Fitting a nanobody to a helix and strand of an adenylyltransferase

A surface where a helix runs beside a strand asks two kinds of chemistry from a binder. Greasy side chains need close-fitting cover, while exposed backbone and charged groups need hydrogen-bond partners to replace the water they lose. A protein adenylyltransferase from Methanobrevibacter posed this problem to a 121-residue nanobody. All structures here were computed, and every gain, loss or tie is likewise an estimate, not a measurement.

Target sequence, possibly a single domain: MIQVSPDEMEIIINIIQKHAKNCKVLIFGSRLKGNNKKFSDLDLAFICNEGLGLKRRINLDIKFEESDLPYKVDVVDYNEASKEFKKIIDEKNKKIWDNSG

Starting nanobody: QVQLVESGGGLVQAGGSLRLSCAASGFTLSNAYVWWYRQAPGKEREWVAAIFLPYGTTWYADSVKGRFTISRDNAKNTVYLQMNSLKPEDTAVYYCNVWRVLSSGTLRTYWGQGTQVTVSA

Residues are numbered sequentially along each chain, without an antibody numbering scheme. The target's site comprised its opening residues, a helix from P6 to Q17, and a strand from K94 to D98. The nanobody's CDR2 loop lay along the strand, while CDR1 and CDR3 touched both strand and helix. A script chose the edits, all in the nanobody, and each mutant was compared with the working design, the best one so far.

The first mutant combined F52V and W59Q in CDR2. F52 had rested against the target's K95, I96 and W97, and W59 against its I2 and M9. Predicted affinity fell sharply, and no reliable binding pose emerged. Removing both aromatic rings probably cost too much nonpolar cover, though neither edit could be blamed separately.

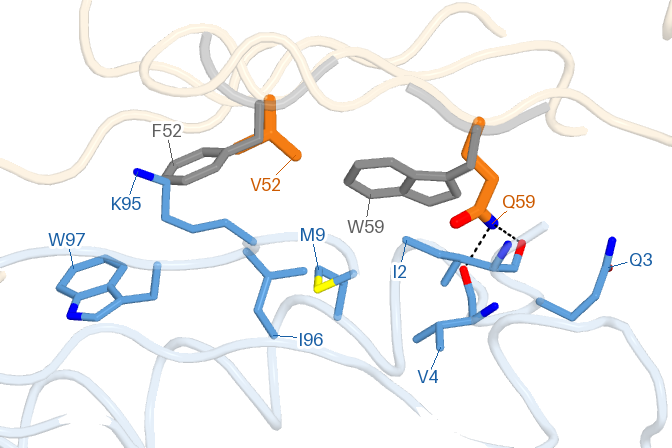
Nanobody edits F52V and W59Q are shown near target I2, M9 and K95 to W97, with old side chains gray, new ones orange and target residues blue. Throughout, dashed lines are the polar contacts of just the one model drawn; the discussion ignores those that don't recur across predictions.

Y55F removed the hydroxyl from a CDR2 tyrosine that lay against the target's K95 and D98 and hydrogen-bonded to D98. The mutant scored far below the working design and could not be placed with confidence. Since the ring remained, the hydroxyl's bond was the likely loss.

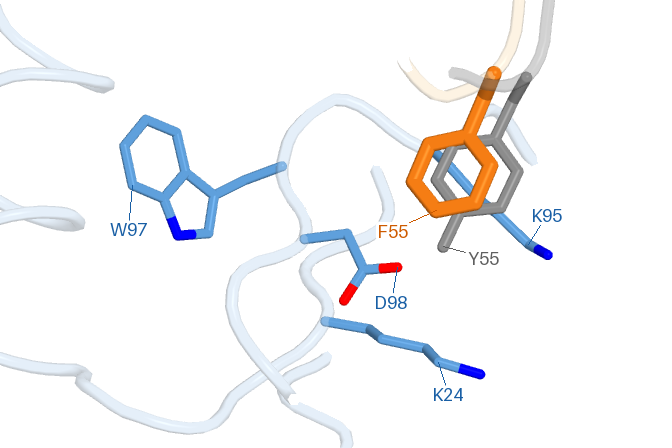
Y55F is shown with target K95, W97 and D98.

F52I put a branched aliphatic chain in place of the ring touching target K95, I96 and W97. Predicted binding was greatly improved, and this became the working design. I52 touched only target I96, but the nanobody's Y55 now reached I96 too, and its W35 and W47 met target S5. Y55 bonded to the backbone of target D98 in place of its earlier bond to that residue, while nanobody N31 lost its bond to D98 and L107 left target Q17. A slimmer residue may have let its neighbors settle better.

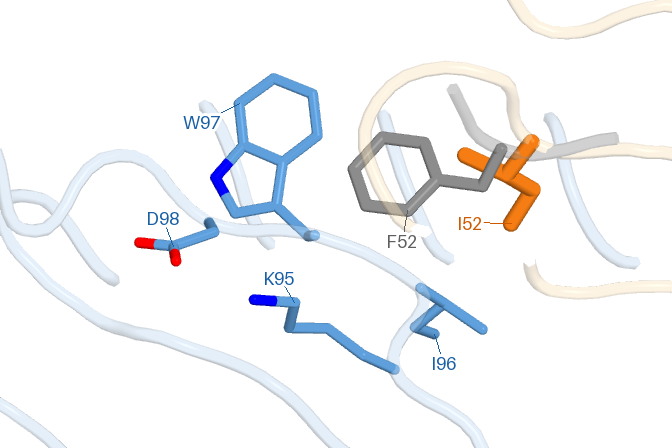
F52I is shown beside target K95 to D98.

Y55V replaced the tyrosine, which now spanned target K95 through D98, with a short hydrophobic group. The predicted effect was strongly negative, leaving no dependable pose. Valine presumably lacked both the reach to cover the strand and a group to bond with it.

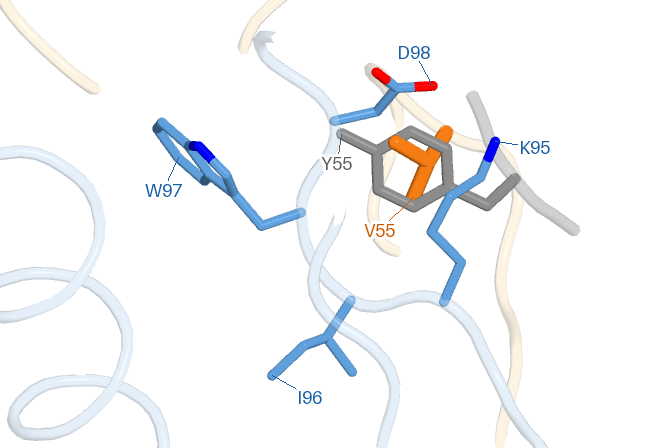
Y55V is shown beside target K95 to D98.

The next mutant paired I52F, restoring the ring at the contact with target I96, with Y55A, trimming the tyrosine on the strand to a methyl group. It came out far behind in the prediction, with its placement uncertain. Undoing a favorable edit and losing the tyrosine's contacts could both have contributed.

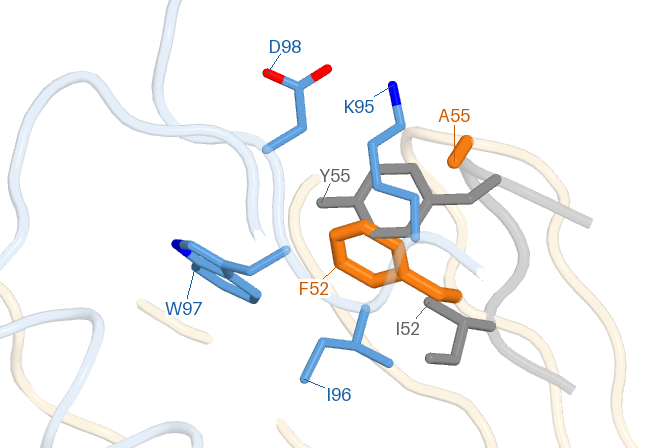
I52F and Y55A are shown with target K95 to D98.

In CDR1, Y33E put an acid in place of a tyrosine that touched target I13 on the helix and bonded to the backbone of target I96 on the strand. Predicted affinity dropped steeply, and the model found no convincing pose. Burying a charge among those nonpolar side chains would probably be costly, and the ring's cover was gone too.

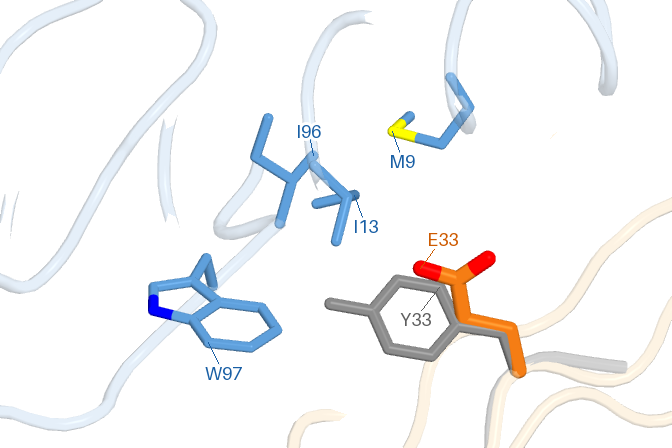
Y33E is overlaid on the earlier design's pose, near target M9, I13, I96 and W97.

I52L and Y55R came together, changing the isoleucine on target I96 and the tyrosine along target K95 to D98. This mutant scored far below the working design and had no trustworthy pose. Arginine could have been repelled by target K95, but the pair did not separate that from any effect of leucine.

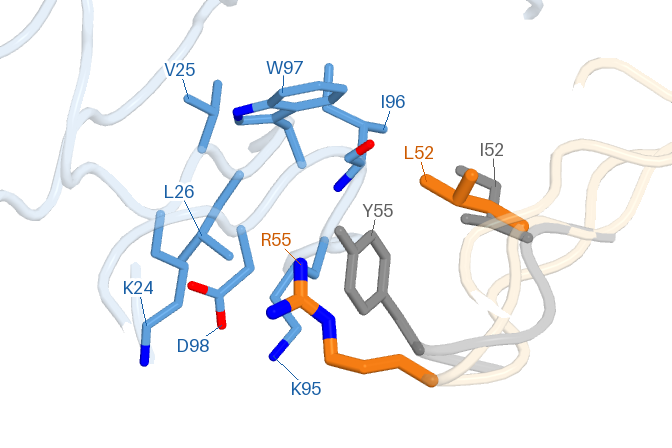
I52L and Y55R are overlaid on the earlier design's pose, near target K24 to L26 and K95 to D98.

W35L shrank the CDR1 tryptophan covering target S5, P6 and M9 at the start of the helix. Predicted binding was heavily reduced, and no pose could be assigned with confidence. Flat aromatic rings pack well against proline and methionine, and leucine was probably too small a substitute.

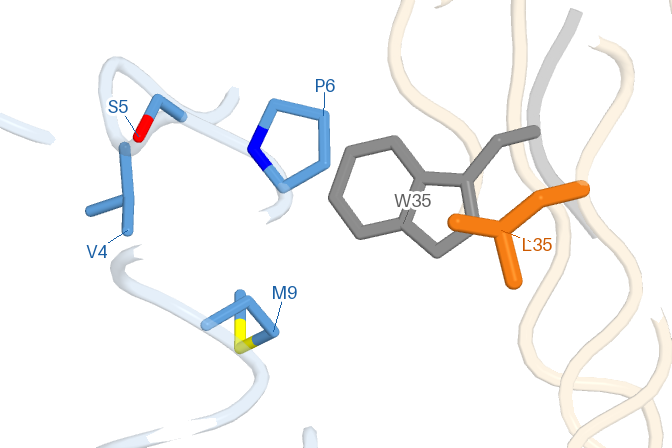
W35L is shown with target V4, S5, P6 and M9.

Y55D exchanged the tyrosine lying along target K95 to D98 for a short acid. The mutant finished well behind in the prediction, without a credible pose. Although target K95 offered an opposite charge, aspartate could hardly match the ring's coverage and may have been repelled by target D98.

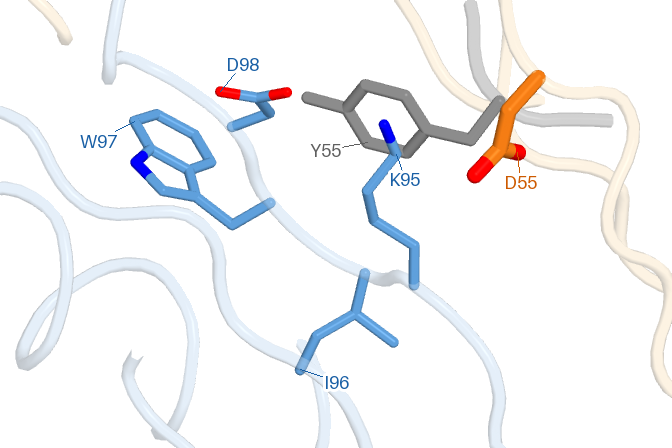
Y55D is overlaid on the earlier design's pose, beside target K95 to D98.

In CDR3, W99L replaced a tryptophan touching target P6, M9 and E10. Predicted affinity rose, and the edit joined the working design. L99 kept the contacts with M9 and E10. Nanobody Y33 gained target M9, and nanobody W59 gave up a bond to the backbone of target V4 while gaining K94 and I96. Less bulk here seemed to let other side chains close in.

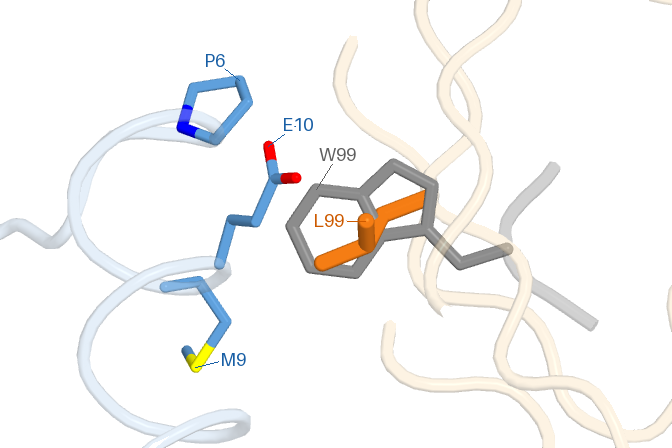
W99L is shown with target P6, M9 and E10.

I52L was then tested alone, moving the branch in the side chain that touched target I96. Predicted binding was essentially unchanged, so isoleucine stayed. Leucine made the same contact, suggesting that either shape fitted and that arginine had been the likelier problem in the earlier pair.

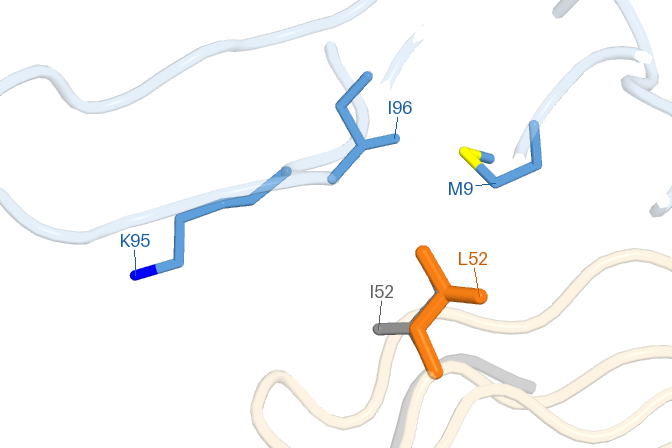
I52L is shown with target M9, K95 and I96.

Another mutant combined L53V, at a CDR2 position with no lasting target contact, and T109I, at a CDR3 position that only grazed target E10. It scored above the working design, and both edits were kept. V53 still made no steady contact, whereas I109 lay against target P6, D7 and E10. That added packing was a plausible explanation, though neither edit was tested alone.

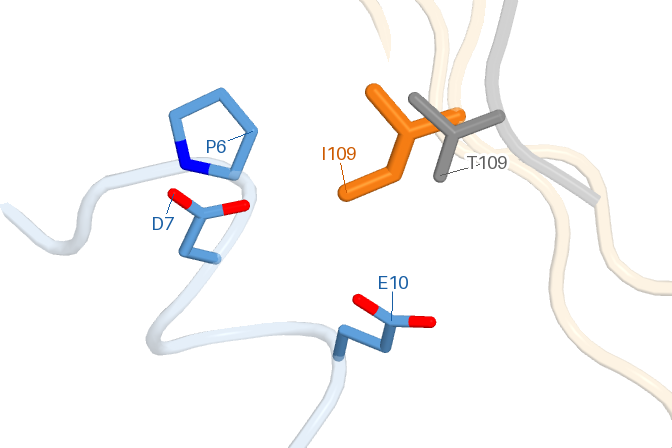
T109I is shown with target P6, D7 and E10.

Y55A, now by itself, cut back the tyrosine that covered target K95 to D98 and bonded to the D98 backbone. The predicted effect was large and negative. Alanine only brushed K95, and in CDR3, V101 lost target W97 and I109 lost target D7. The tyrosine apparently helped seat more than its own loop.

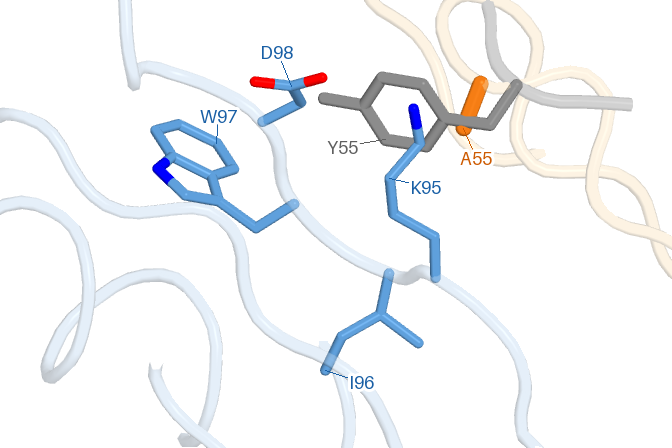
Y55A is shown beside target K95 to D98.

I52T and L107S made two hydrophobic residues polar, one on target I96 and the other, in CDR3, on target E10, I13 and N14. Predicted affinity fell. T52 scarcely reached K95 and I96, while S107 hydrogen-bonded to E10 and N14 but left I13. Nanobody V101 picked up I13, and nanobody G105 lost its backbone bond to target Q17. The new bonds apparently did not repay the lost packing, though each edit's share was unclear.

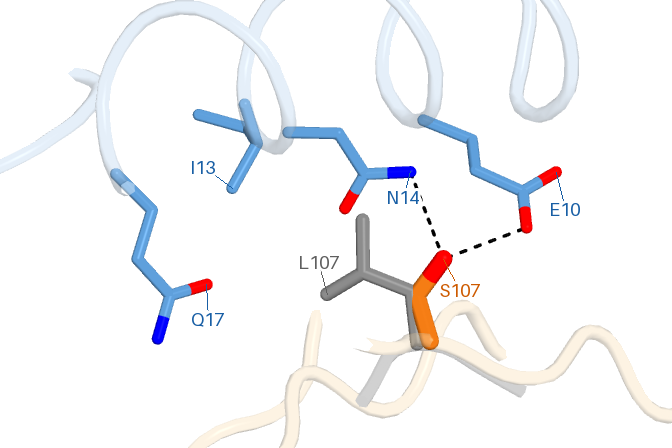
L107S is shown with target E10, I13, N14 and Q17.

L99I and G105N changed the leucine on target M9 and E10 and the CDR3 glycine whose backbone bonded to target Q17. The pair came out far behind in the prediction. I99 traded M9 for P6, and N105 made only glancing contact with Q17. Nanobody W59 shifted from target I96 toward V4 and M9, and I109 lost target P6 and D7. Isoleucine's branching or the loss of glycine's flexibility, or both, may have unsettled the loop.

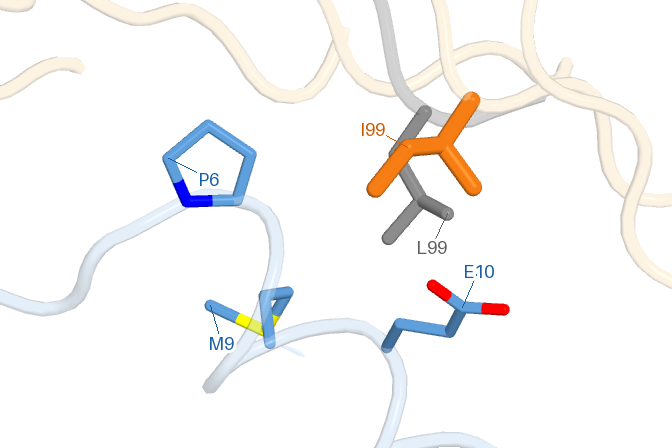
L99I is shown with target P6, M9 and E10.

Y33L put leucine in place of the tyrosine that now touched target M9, I13 and I96 and bonded to the I96 backbone. Predicted binding was much reduced. Leucine retained only I13. Nanobody W59 again moved from I96 toward V4 and M9, W35 lost a bond to the target's V4 backbone, and nanobody N97 left target P6. Together with the glutamate result, this suggested that bridging helix and strand took both a ring and a hydroxyl.

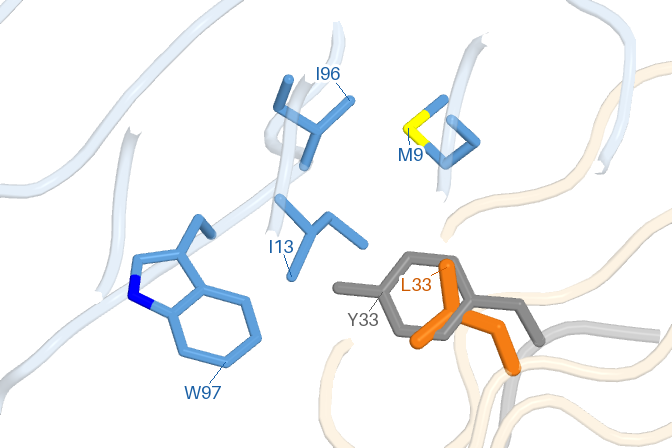
Y33L is shown with target M9, I13, I96 and W97.

Y55R alone placed a long, positive side chain where tyrosine had covered target K95 to D98. It scored far below the working design, with no settled pose. Arginine has length and can donate hydrogen bonds, but its flexible chain probably could not stand in for a rigid ring.

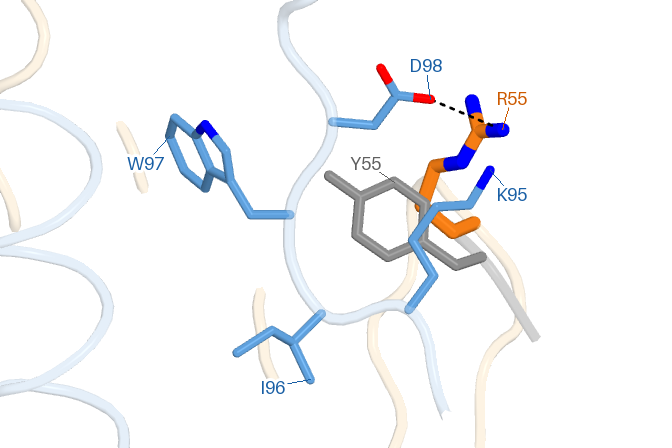
Y55R is shown beside target K95 to D98.

L107I reshaped the leucine touching target E10, I13 and N14. The prediction was about level, and leucine was retained. Isoleucine kept E10 and I13 but not N14, and nanobody I109 lost target D7. Those peripheral contacts seemed to matter little while a hydrophobic group still covered I13.

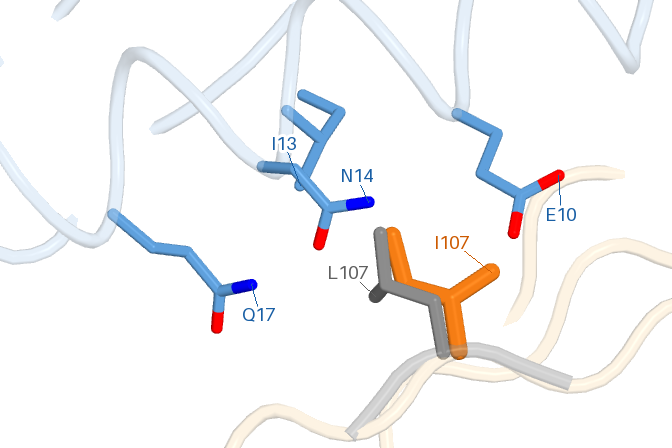
L107I is shown with target E10, I13, N14 and Q17.

Y55N put a small, neutral amide in place of the tyrosine spanning target K95 to D98. Predicted affinity fell a long way. Asparagine touched K95 and bonded to its backbone, but no longer reached I96, W97 or D98. A hydrogen bond without the ring's coverage appeared insufficient, just as the ring without its hydroxyl had been.

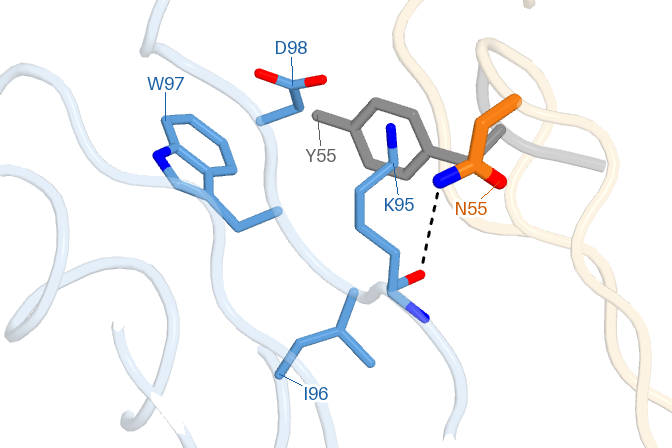
Y55N is shown beside target K95 to D98.

The best design overall carried F52I, L53V, W99L and T109I. It scored far above the starting nanobody, and its interface was predicted with confidence.

Final sequence: QVQLVESGGGLVQAGGSLRLSCAASGFTLSNAYVWWYRQAPGKEREWVAAIIVPYGTTWYADSVKGRFTISRDNAKNTVYLQMNSLKPEDTAVYYCNVLRVLSSGTLRIYWGQGTQVTVSA

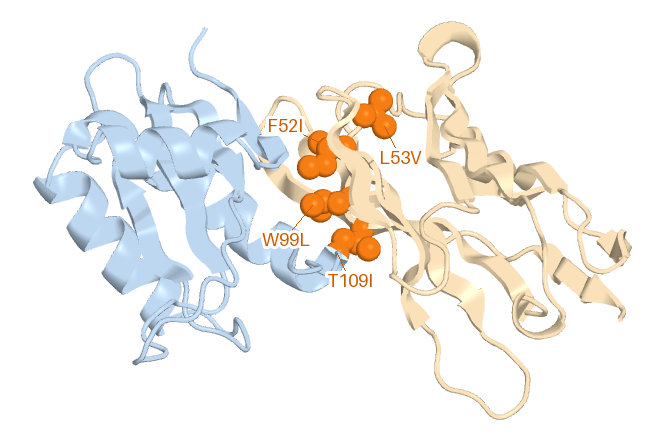
The final complex is shown with the target pale blue, the nanobody pale orange, and side chains that differ from the start as orange spheres.

For this target, the predictions favored three aromatic anchors on the nanobody: Y55 along the strand and bonded to the target's D98 backbone, Y33 joining target M9 and I13 to I96, and W35 over target S5, P6 and M9. Every replacement tried at these positions brought a large predicted loss. Nanobody T57, T58 and W59 added strand contacts, but their individual worth was not tested.

Around the anchors, the predictions favored medium-sized aliphatic side chains: isoleucine or leucine at nanobody position 52 against target I96, leucine at 99 against M9 and E10, and leucine or isoleucine at 107 against I13. Isoleucine at 109, on target P6, D7 and E10, and glycine at 105, by target Q17, belonged to the preferred combinations, though neither was isolated. The predictions argued against bulky rings at 52 and 99, against shrinking or charging the anchors, and, more tentatively, against trading nonpolar cover for small polar groups, even when those formed new hydrogen bonds.